Engineer: The target is a DUF4404 family protein from Gammaproteobacteria: MSKQRIRELLDELGQELGRSDVDDEALDLFKALDSDIREASEAEGASSGAADADDELMQRARELEARFASKHPNLELFLREIADTLGKLGI

The starting binder is an antibody Fv: VH: EVQLVESGGGLVQPGGSLRLSCAASGYTFSAGSINWVRQAPGKGLEWVGDITSSLGIINYNQNFKDRFTISRDKSKNTAYLQMNSLRAEDTAVYYCARFLFNFLTGYLSAYWGQGTLVTVSS VL: DIQMTQSPSSLSASVGDRVTITCRASESIIYYGNTRLNWFQQKPGKAPKLLIYSASSLESGVPSRFSGSGSGTDFTLTISSLQPEDFATYYCHQLASKTEAFGQGTKVEIK

The two are predicted to dock like this:
């Protein structure tokens, strides 16, 4: 399991978002989270302070997951997997 | 380079079944969706459905959902189209295509296989 | 589901002609500021090839004589000066709903 897994999940989630009736606020939150996760996964030495950054990114993913839980189960699944993968990588 | 190769086409009798395969070569499935698109002789392109590479989420053209099933085996880097209760009008070239839409930029990445012919005839 | 209606079904043209093909979506196909309308070219016996994405953006390697325009539900593909290699069938395509759809195609033939 790797940084490639998180990029694959983000790419596919972006495609599924395009097939959904998600509001602009949720799209803006995802855009920011997507950018921050990709930046964190590419940084050398990301493990130095990774606990605080990883906790923030995981919390933001969990908040989006909860936003999607009742009306967007496919999006919820992607965000759950993203959050779980972030926990395993410790970014 | 990314290549998609369809296989499993051939001649089948009406009412029969056939499973098509879409194998990636030179590159593993990473992201996006594998789409099945068919084209009857002399006709246009018709989207059948797709499956996402990572979580295996499937969308169907409603016209096929009762007879066709899309699946994949991630370990074999292969997507499948199971076709049941085949009819003469299902005669077509079946393509697989990888689509990935970047919602941030609007860019579409599209790679197509060369297609496999299915003929449904008695 | 969003239907795509393409016109004309075929046309005959000479090398050097300006060719216009239209495509209409049954409802708006804009998502988060991006128009989810694509154009594909298909030559006989070959798989389709992406020409234009997001209504007006040229795919890498596509000649500048191809252009796309339109918004909302009405879209146009234009070939400004038709070349021998442009005789093909052209399809519009939407990727803006749970299901995708192609137009019926426009065959561009030598006059």

Where does it sit?

Analyst: On a mostly helical surface spanning Gln4 to Asp34, plus Asn74, Leu77, Phe78 and Glu81. Binder residues carry HC or LC, for heavy or light chain, numbered sequentially along each; unlabelled residues are the target's. All structures and effects on binding here are computed predictions, not measurements. Each mutant is compared with the baseline, the best design so far.

Engineer: Is this binder improved by HC Leu55→Asn + HC Phe99→Ile?

Analyst: It appears not; predicted binding worsens, and no reliable pose emerges. HC Leu55, in CDR-H2, rests on Leu9, Leu77 and Phe78, while HC Phe99 only grazes Gln15. Polar asparagine plausibly suits that hydrophobic patch poorly, though either change could be responsible.

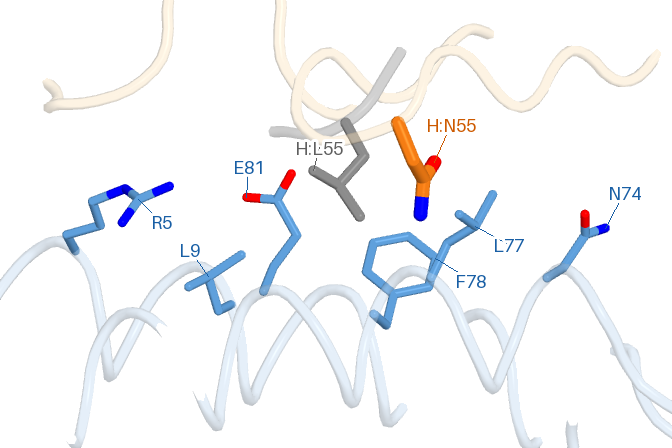
HC Leu55→Asn near Leu9, Leu77 and Phe78, with the old side chain gray, the new one orange and target residues blue. The close-ups each come from a single predicted structure, whose polar contacts are dashed; only those that persist from model to model count as bonds in the text.

Engineer: Can you tell me whether LC Arg36→Leu improves or worsens binding?

Analyst: It is predicted to worsen it. The CDR-L1 arginine hydrogen-bonds to the backbone of Gly18. Leucine is shorter and has no side-chain donor, which may matter, but the mutant's placement is too uncertain to tell.

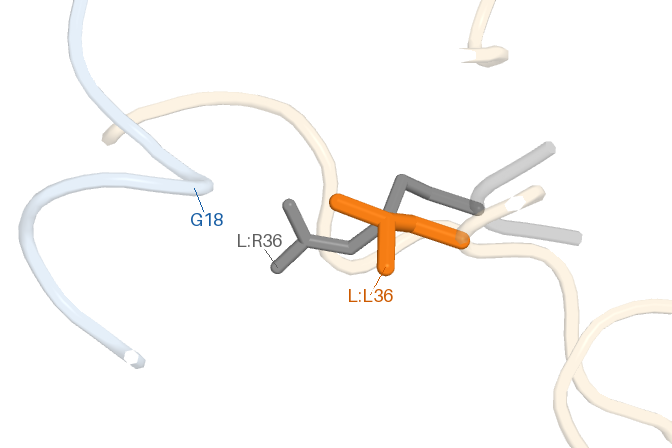
LC Arg36→Leu near Gly18.

Engineer: I'm curious whether HC Ser33→Thr + HC Phe101→Tyr leaves the target bound more firmly.

Analyst: Yes, more firmly in the prediction, so this becomes the baseline. Both residues keep their hydrogen bonds to Gln15, HC Tyr101 through its backbone, and the tyrosine now packs against Gln15 too. That closer fit may outweigh the contacts lost between HC Leu100 and Asp11 and between HC Phe103 and Lys31.

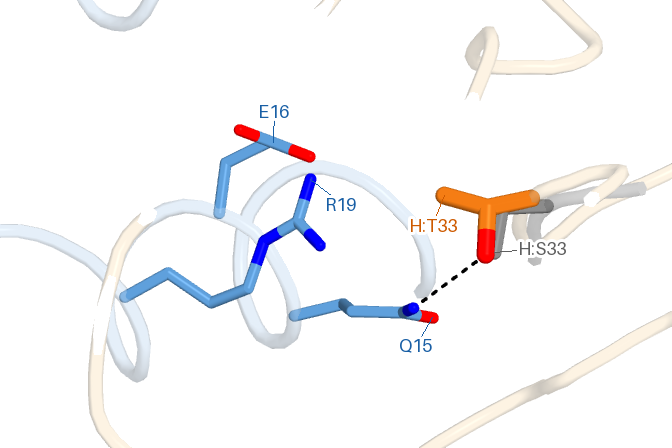
HC Ser33→Thr near Gln15, Glu16 and Arg19.

Engineer: Characterise the effect of HC Gly32→Asn + HC Thr33→Asn.

Analyst: Unfavourable: predicted binding suffers badly, with no dependable pose. In the baseline, the HC Gly32 backbone hydrogen-bonds to Glu12, and HC Thr33 bonds to Gln15. CDR-H1 may lie too close to the helix for larger side chains.

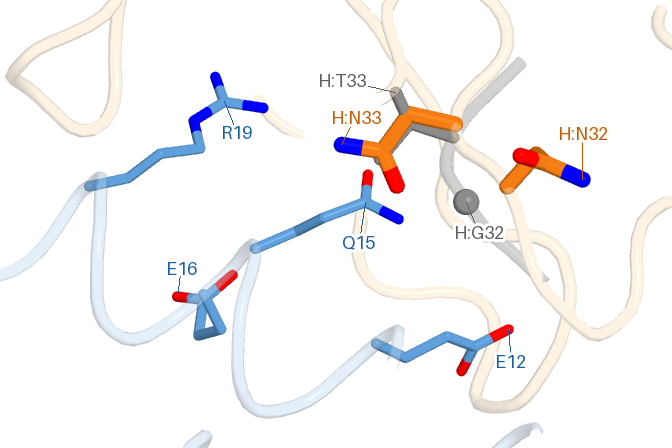
HC Gly32→Asn + HC Thr33→Asn near Glu12, Gln15, Glu16 and Arg19.

Engineer: Pick the word for binding with HC Gly32→Lys + HC Leu55→Met: stronger or weaker?

Analyst: Much weaker, by prediction, and again the pose is unresolved. Methionine keeps the hydrophobic character that Leu9, Leu77 and Phe78 seem to suit, so I suspect the long lysine replacing glycine, although the pair can't be separated.

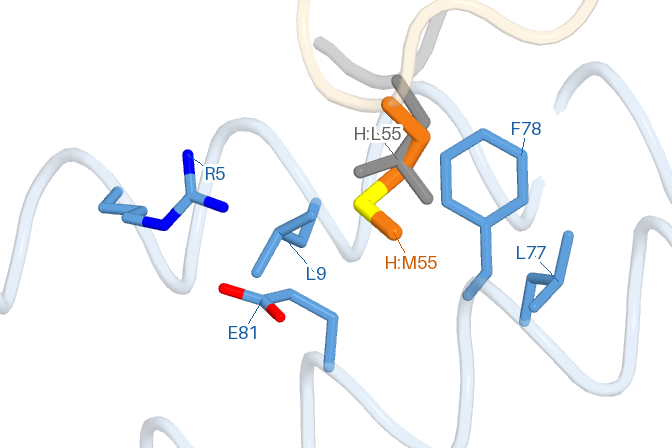
HC Leu55→Met near Leu9, Leu77 and Phe78.

Engineer: Is the binder improved by HC Thr33→Ser + LC Ala96→Val?

Analyst: It appears not; modelled binding worsens. Serine keeps the Gln15 hydrogen bond, and valine in CDR-L3 merely brushes Gly18 and Arg19. LC Arg36 stops packing on Gly18, but HC Ser30 gains a bond to Glu8 and HC Leu100 regains Asp11. These mixed shifts don't explain the decline.

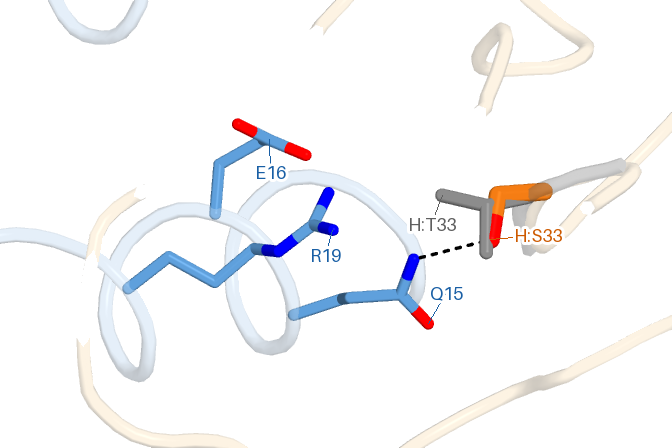
HC Thr33→Ser near Gln15, Glu16 and Arg19.

Engineer: Does HC Phe99→Pro + HC Phe103→Gln improve or worsen binding?

Analyst: It worsens predicted binding sharply, leaving no trustworthy pose. HC Phe103, in CDR-H3, lies against Gly14, Leu27 and Phe30, a nonpolar surface that glutamine would probably cover poorly. Proline could also distort the base of that loop.

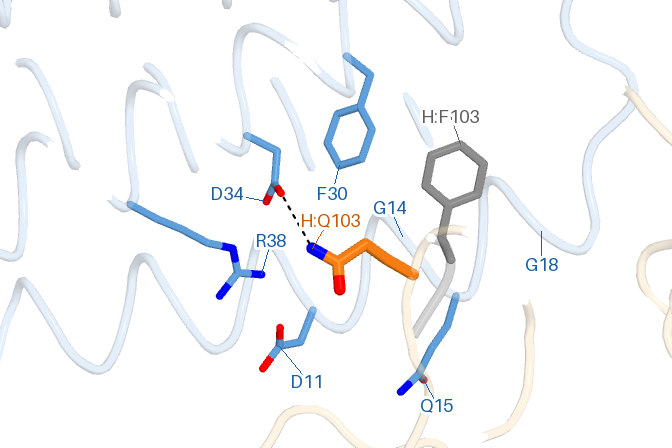
HC Phe103→Gln near Gly14, Gly18 and Phe30.

Engineer: Does HC Ser30→Arg + LC Tyr31→Ser hold the target more firmly?

Analyst: No, about as firmly in the model, so the baseline stays. The arginine packs on Glu8 as serine does, without a salt bridge. LC Tyr31 bonds to the backbone of Leu17 and Ser20 and packs on Leu17, Gly18 and Leu27; its replacement offers just a bond to the Gly18 backbone. HC Phe103 also loses Leu27. The tyrosine seems less necessary than its contacts suggest.

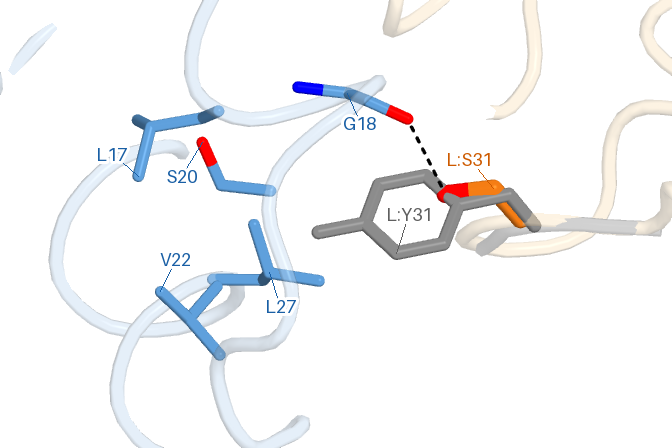
LC Tyr31→Ser near Leu17, Gly18, Ser20 and Leu27.

Engineer: Characterise the effect of HC Thr33→Ser + HC Tyr101→Leu.

Analyst: Neutral: predicted binding is essentially unaltered, and neither change is kept. Both hydrogen bonds to Gln15 survive, and leucine packs on it as tyrosine does. A backbone bond needs no particular side chain, which may explain the tolerance at HC position 101.

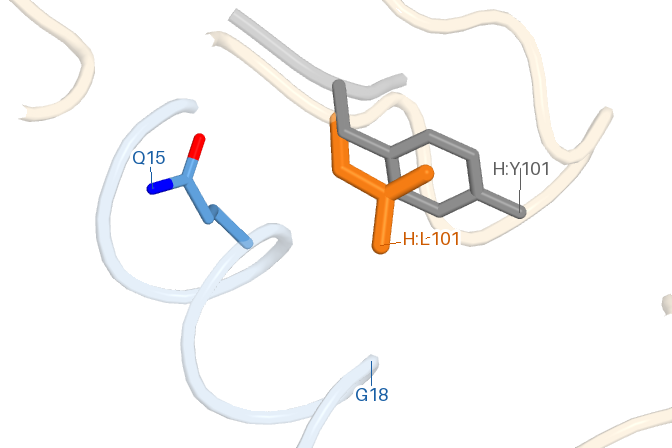
HC Tyr101→Leu near Gln15 and Gly18.

Engineer: With HC Tyr101→Leu + LC Tyr32→Trp, is binding stronger or weaker?

Analyst: Neither; it is predicted to be about equal, so the baseline stands. Leucine again preserves the Gln15 contacts. Tryptophan keeps Leu27 but trades Lys31 and a hydrogen bond with Asp28 for packing on Leu17 and Gly18. LC Arg36 loses its Gly18 contacts, so its hydrogen bond there appears replaceable, perhaps by the new packing.

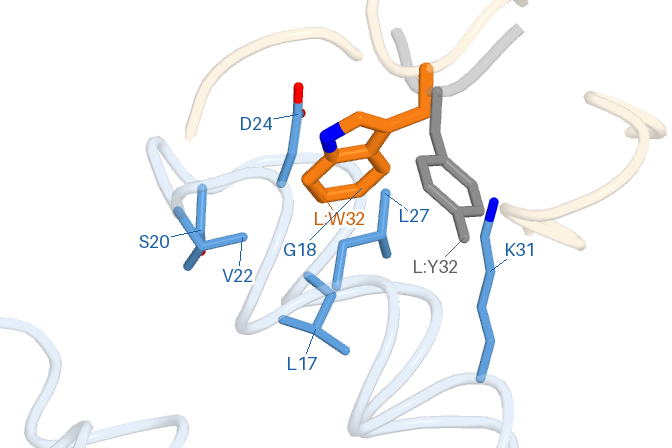
LC Tyr32→Trp near Leu17, Gly18, Leu27 and Lys31.

Engineer: Is the binder improved by HC Ser53→Ile + LC Lys98→Thr?

Analyst: It appears so in the prediction, and both changes enter the baseline. HC Ile53 retains the backbone bond to Glu12. LC Lys98 only skims Arg19, whereas threonine makes a backbone-to-backbone hydrogen bond with it. Removing a positive charge near that arginine may help, though the isoleucine could contribute too.

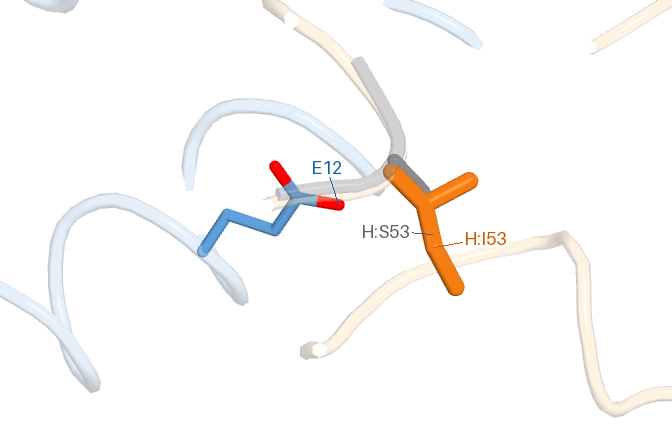
HC Ser53→Ile near Glu12.

Engineer: Can you tell me whether HC Thr33→Trp + LC Ser97→Tyr improves or worsens binding?

Analyst: It worsens it greatly in the model, which finds no convincing pose. HC Thr33 bonds to Gln15, and LC Ser97 sits at the edge of Arg19. Two small hydroxyl side chains become bulky rings, so crowding at either site is plausible.

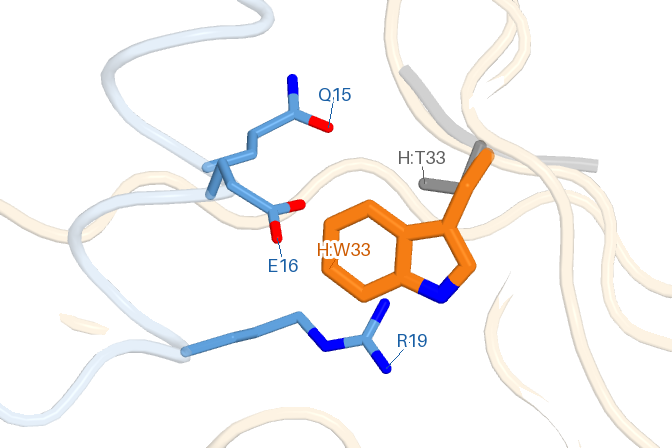
HC Thr33→Trp near Gln15, Glu16 and Arg19.

Engineer: I'm curious whether HC Thr52→Arg + HC Phe103→Trp leaves the target bound more firmly than the baseline does.

Analyst: No, less firmly by prediction. HC Thr52 packs on Glu16 and Phe78; arginine gains a salt bridge with Glu16 but approaches the like-charged Arg19. Tryptophan keeps Gly14 and Phe30 and exchanges Leu27 for Leu17 and Lys31. Meanwhile, hydrogen bonds from HC Ile53 and HC Ser54 to Glu12, and from HC Tyr101 to Gln15, disappear. The added bulk may push the loops off the helix.

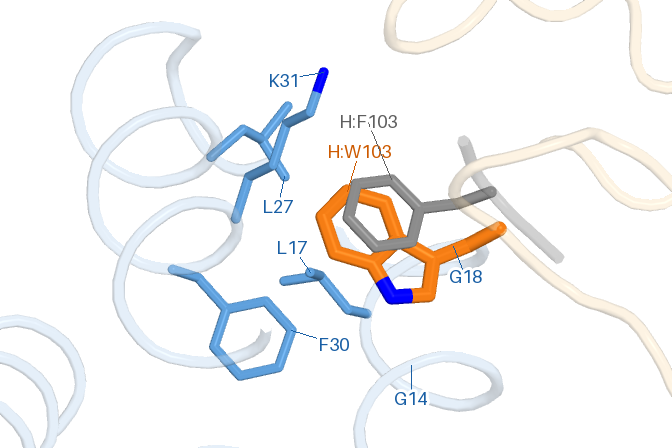
HC Phe103→Trp near Gly14, Leu17, Leu27, Phe30 and Lys31.

Engineer: Characterise the effect of LC Leu95→Asp.

Analyst: Neutral: modelled binding is about the same, and the change is dropped. Either residue makes only glancing contact with Gly18 and Arg19. The aspartate forms no salt bridge, so an opposite charge that is merely nearby seems to add little.

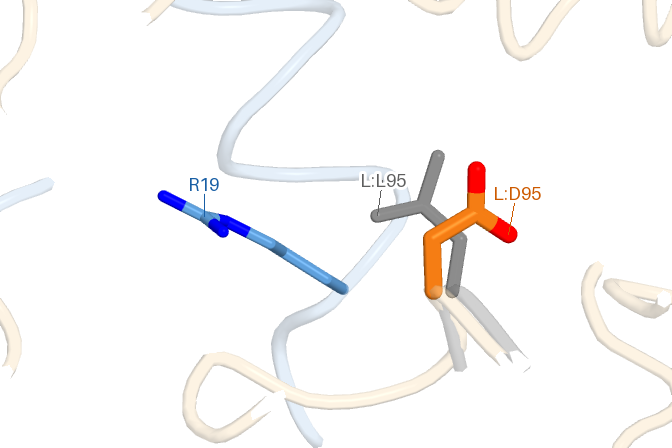
LC Leu95→Asp near Arg19.

Engineer: Pick the word for binding with HC Leu104→Tyr: stronger or weaker?

Analyst: Stronger, as predicted, and it joins the baseline. The CDR-H3 leucine packs on Lys31. Tyrosine keeps that contact and reaches Asp34, packing against it and hydrogen-bonding to it. This change stands alone, so the gain belongs to it, probably through its longer reach and a hydroxyl suited to a carboxylate.

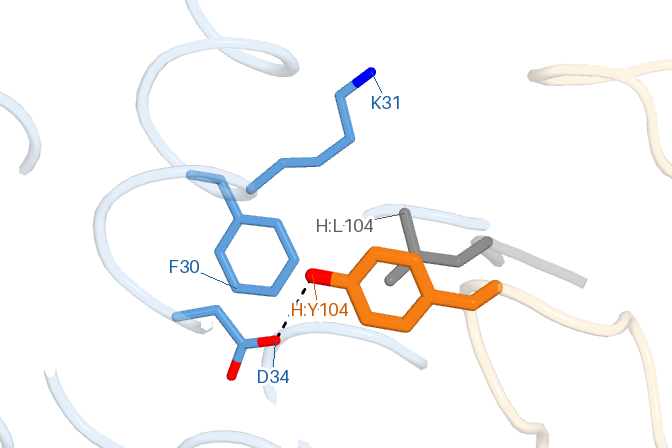
HC Leu104→Tyr near Phe30, Lys31 and Asp34.

Engineer: Is the binder improved by LC Tyr31→Arg?

Analyst: It appears so; predicted binding improves, making this the baseline. Arginine gives up the tyrosine's backbone bonds to Leu17 and Ser20 and hardly meets Gly18. However, neighbouring LC Tyr32 now packs on Leu17 and Gly18 and bonds to the Ser20 backbone, while it and HC Tyr104 leave Lys31. The benefit seems indirect, with the neighbour taking over the site. Room alone may not explain it, since the mutant with serine here shows no gain.

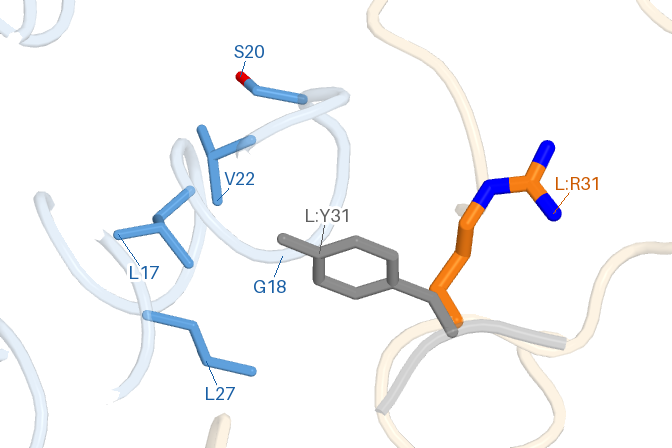
LC Tyr31→Arg near Leu17, Gly18, Ser20 and Leu27.

Engineer: Does HC Tyr104→Phe + LC Ser97→Val improve or worsen binding?

Analyst: It worsens predicted binding severely. Phenylalanine packs on Phe30, Lys31 and Asp34 but cannot hydrogen-bond to the aspartate. HC Phe103 loses Phe30 and Lys31, and LC Tyr32 loses Leu17. The missing hydroxyl and disturbed packing probably both matter. Valine, like serine, scarcely meets Arg19, but may share the blame.

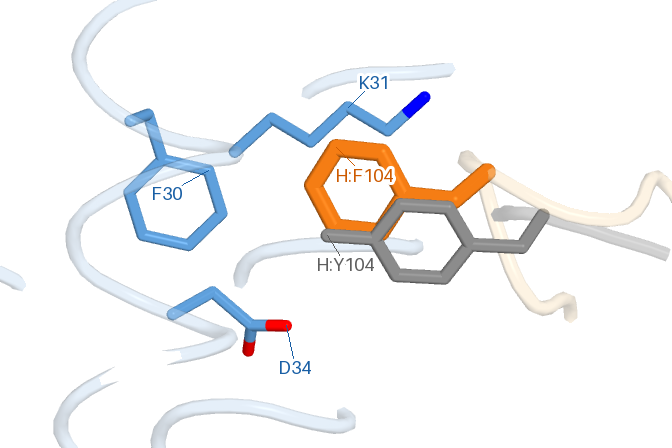
HC Tyr104→Phe near Phe30, Lys31 and Asp34.

Engineer: Which design is best overall?

Analyst: The one carrying HC Ser33→Thr + HC Ser53→Ile + HC Phe101→Tyr + HC Leu104→Tyr + LC Tyr31→Arg + LC Lys98→Thr. It is predicted to bind far better than the start, with a confidently modelled interface. Its sequence is: VH: EVQLVESGGGLVQPGGSLRLSCAASGYTFSAGTINWVRQAPGKGLEWVGDITISLGIINYNQNFKDRFTISRDKSKNTAYLQMNSLRAEDTAVYYCARFLYNFYTGYLSAYWGQGTLVTVSS VL: DIQMTQSPSSLSASVGDRVTITCRASESIIRYGNTRLNWFQQKPGKAPKLLIYSASSLESGVPSRFSGSGSGTDFTLTISSLQPEDFATYYCHQLASTTEAFGQGTKVEIK

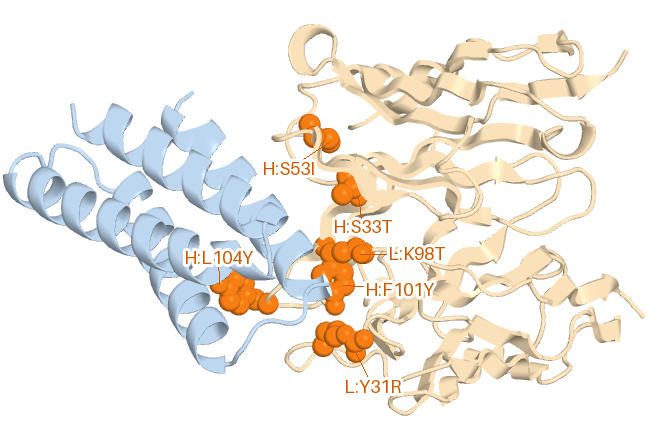
The final complex, with the target pale blue, the binder pale orange and side chains that differ from the start as orange spheres.

Engineer: What does this target want from a binder?

Analyst: The predictions favour close hydrogen bonding along the helix, flanked by hydrophobic packing. Glu12 takes bonds from HC Gly32, HC Ile53 and HC Ser54. Gln15 pairs with a small hydroxyl residue at HC position 33 and the backbone at HC position 101. On one flank, HC Leu55 and HC Ile57 cover the patch around Phe78. On the other, aromatic HC Phe103 and LC Tyr32 cover Leu17, Gly18 and Leu27, with arginine preferred at LC position 31. Asp34 favours tyrosine at HC position 104, and Gly18 favours LC Arg36 over leucine. Arg19 forms salt bridges with HC Asp50 and LC Glu100, with uncharged LC Thr98 alongside.

The predictions argue against bulk at HC positions 32 and 33 or LC positions 96 and 97, polar replacements for HC Leu55 or HC Phe103, replacing HC Phe99, and a long positive side chain at HC position 52. Those warnings all come from paired changes, so each remains an inference.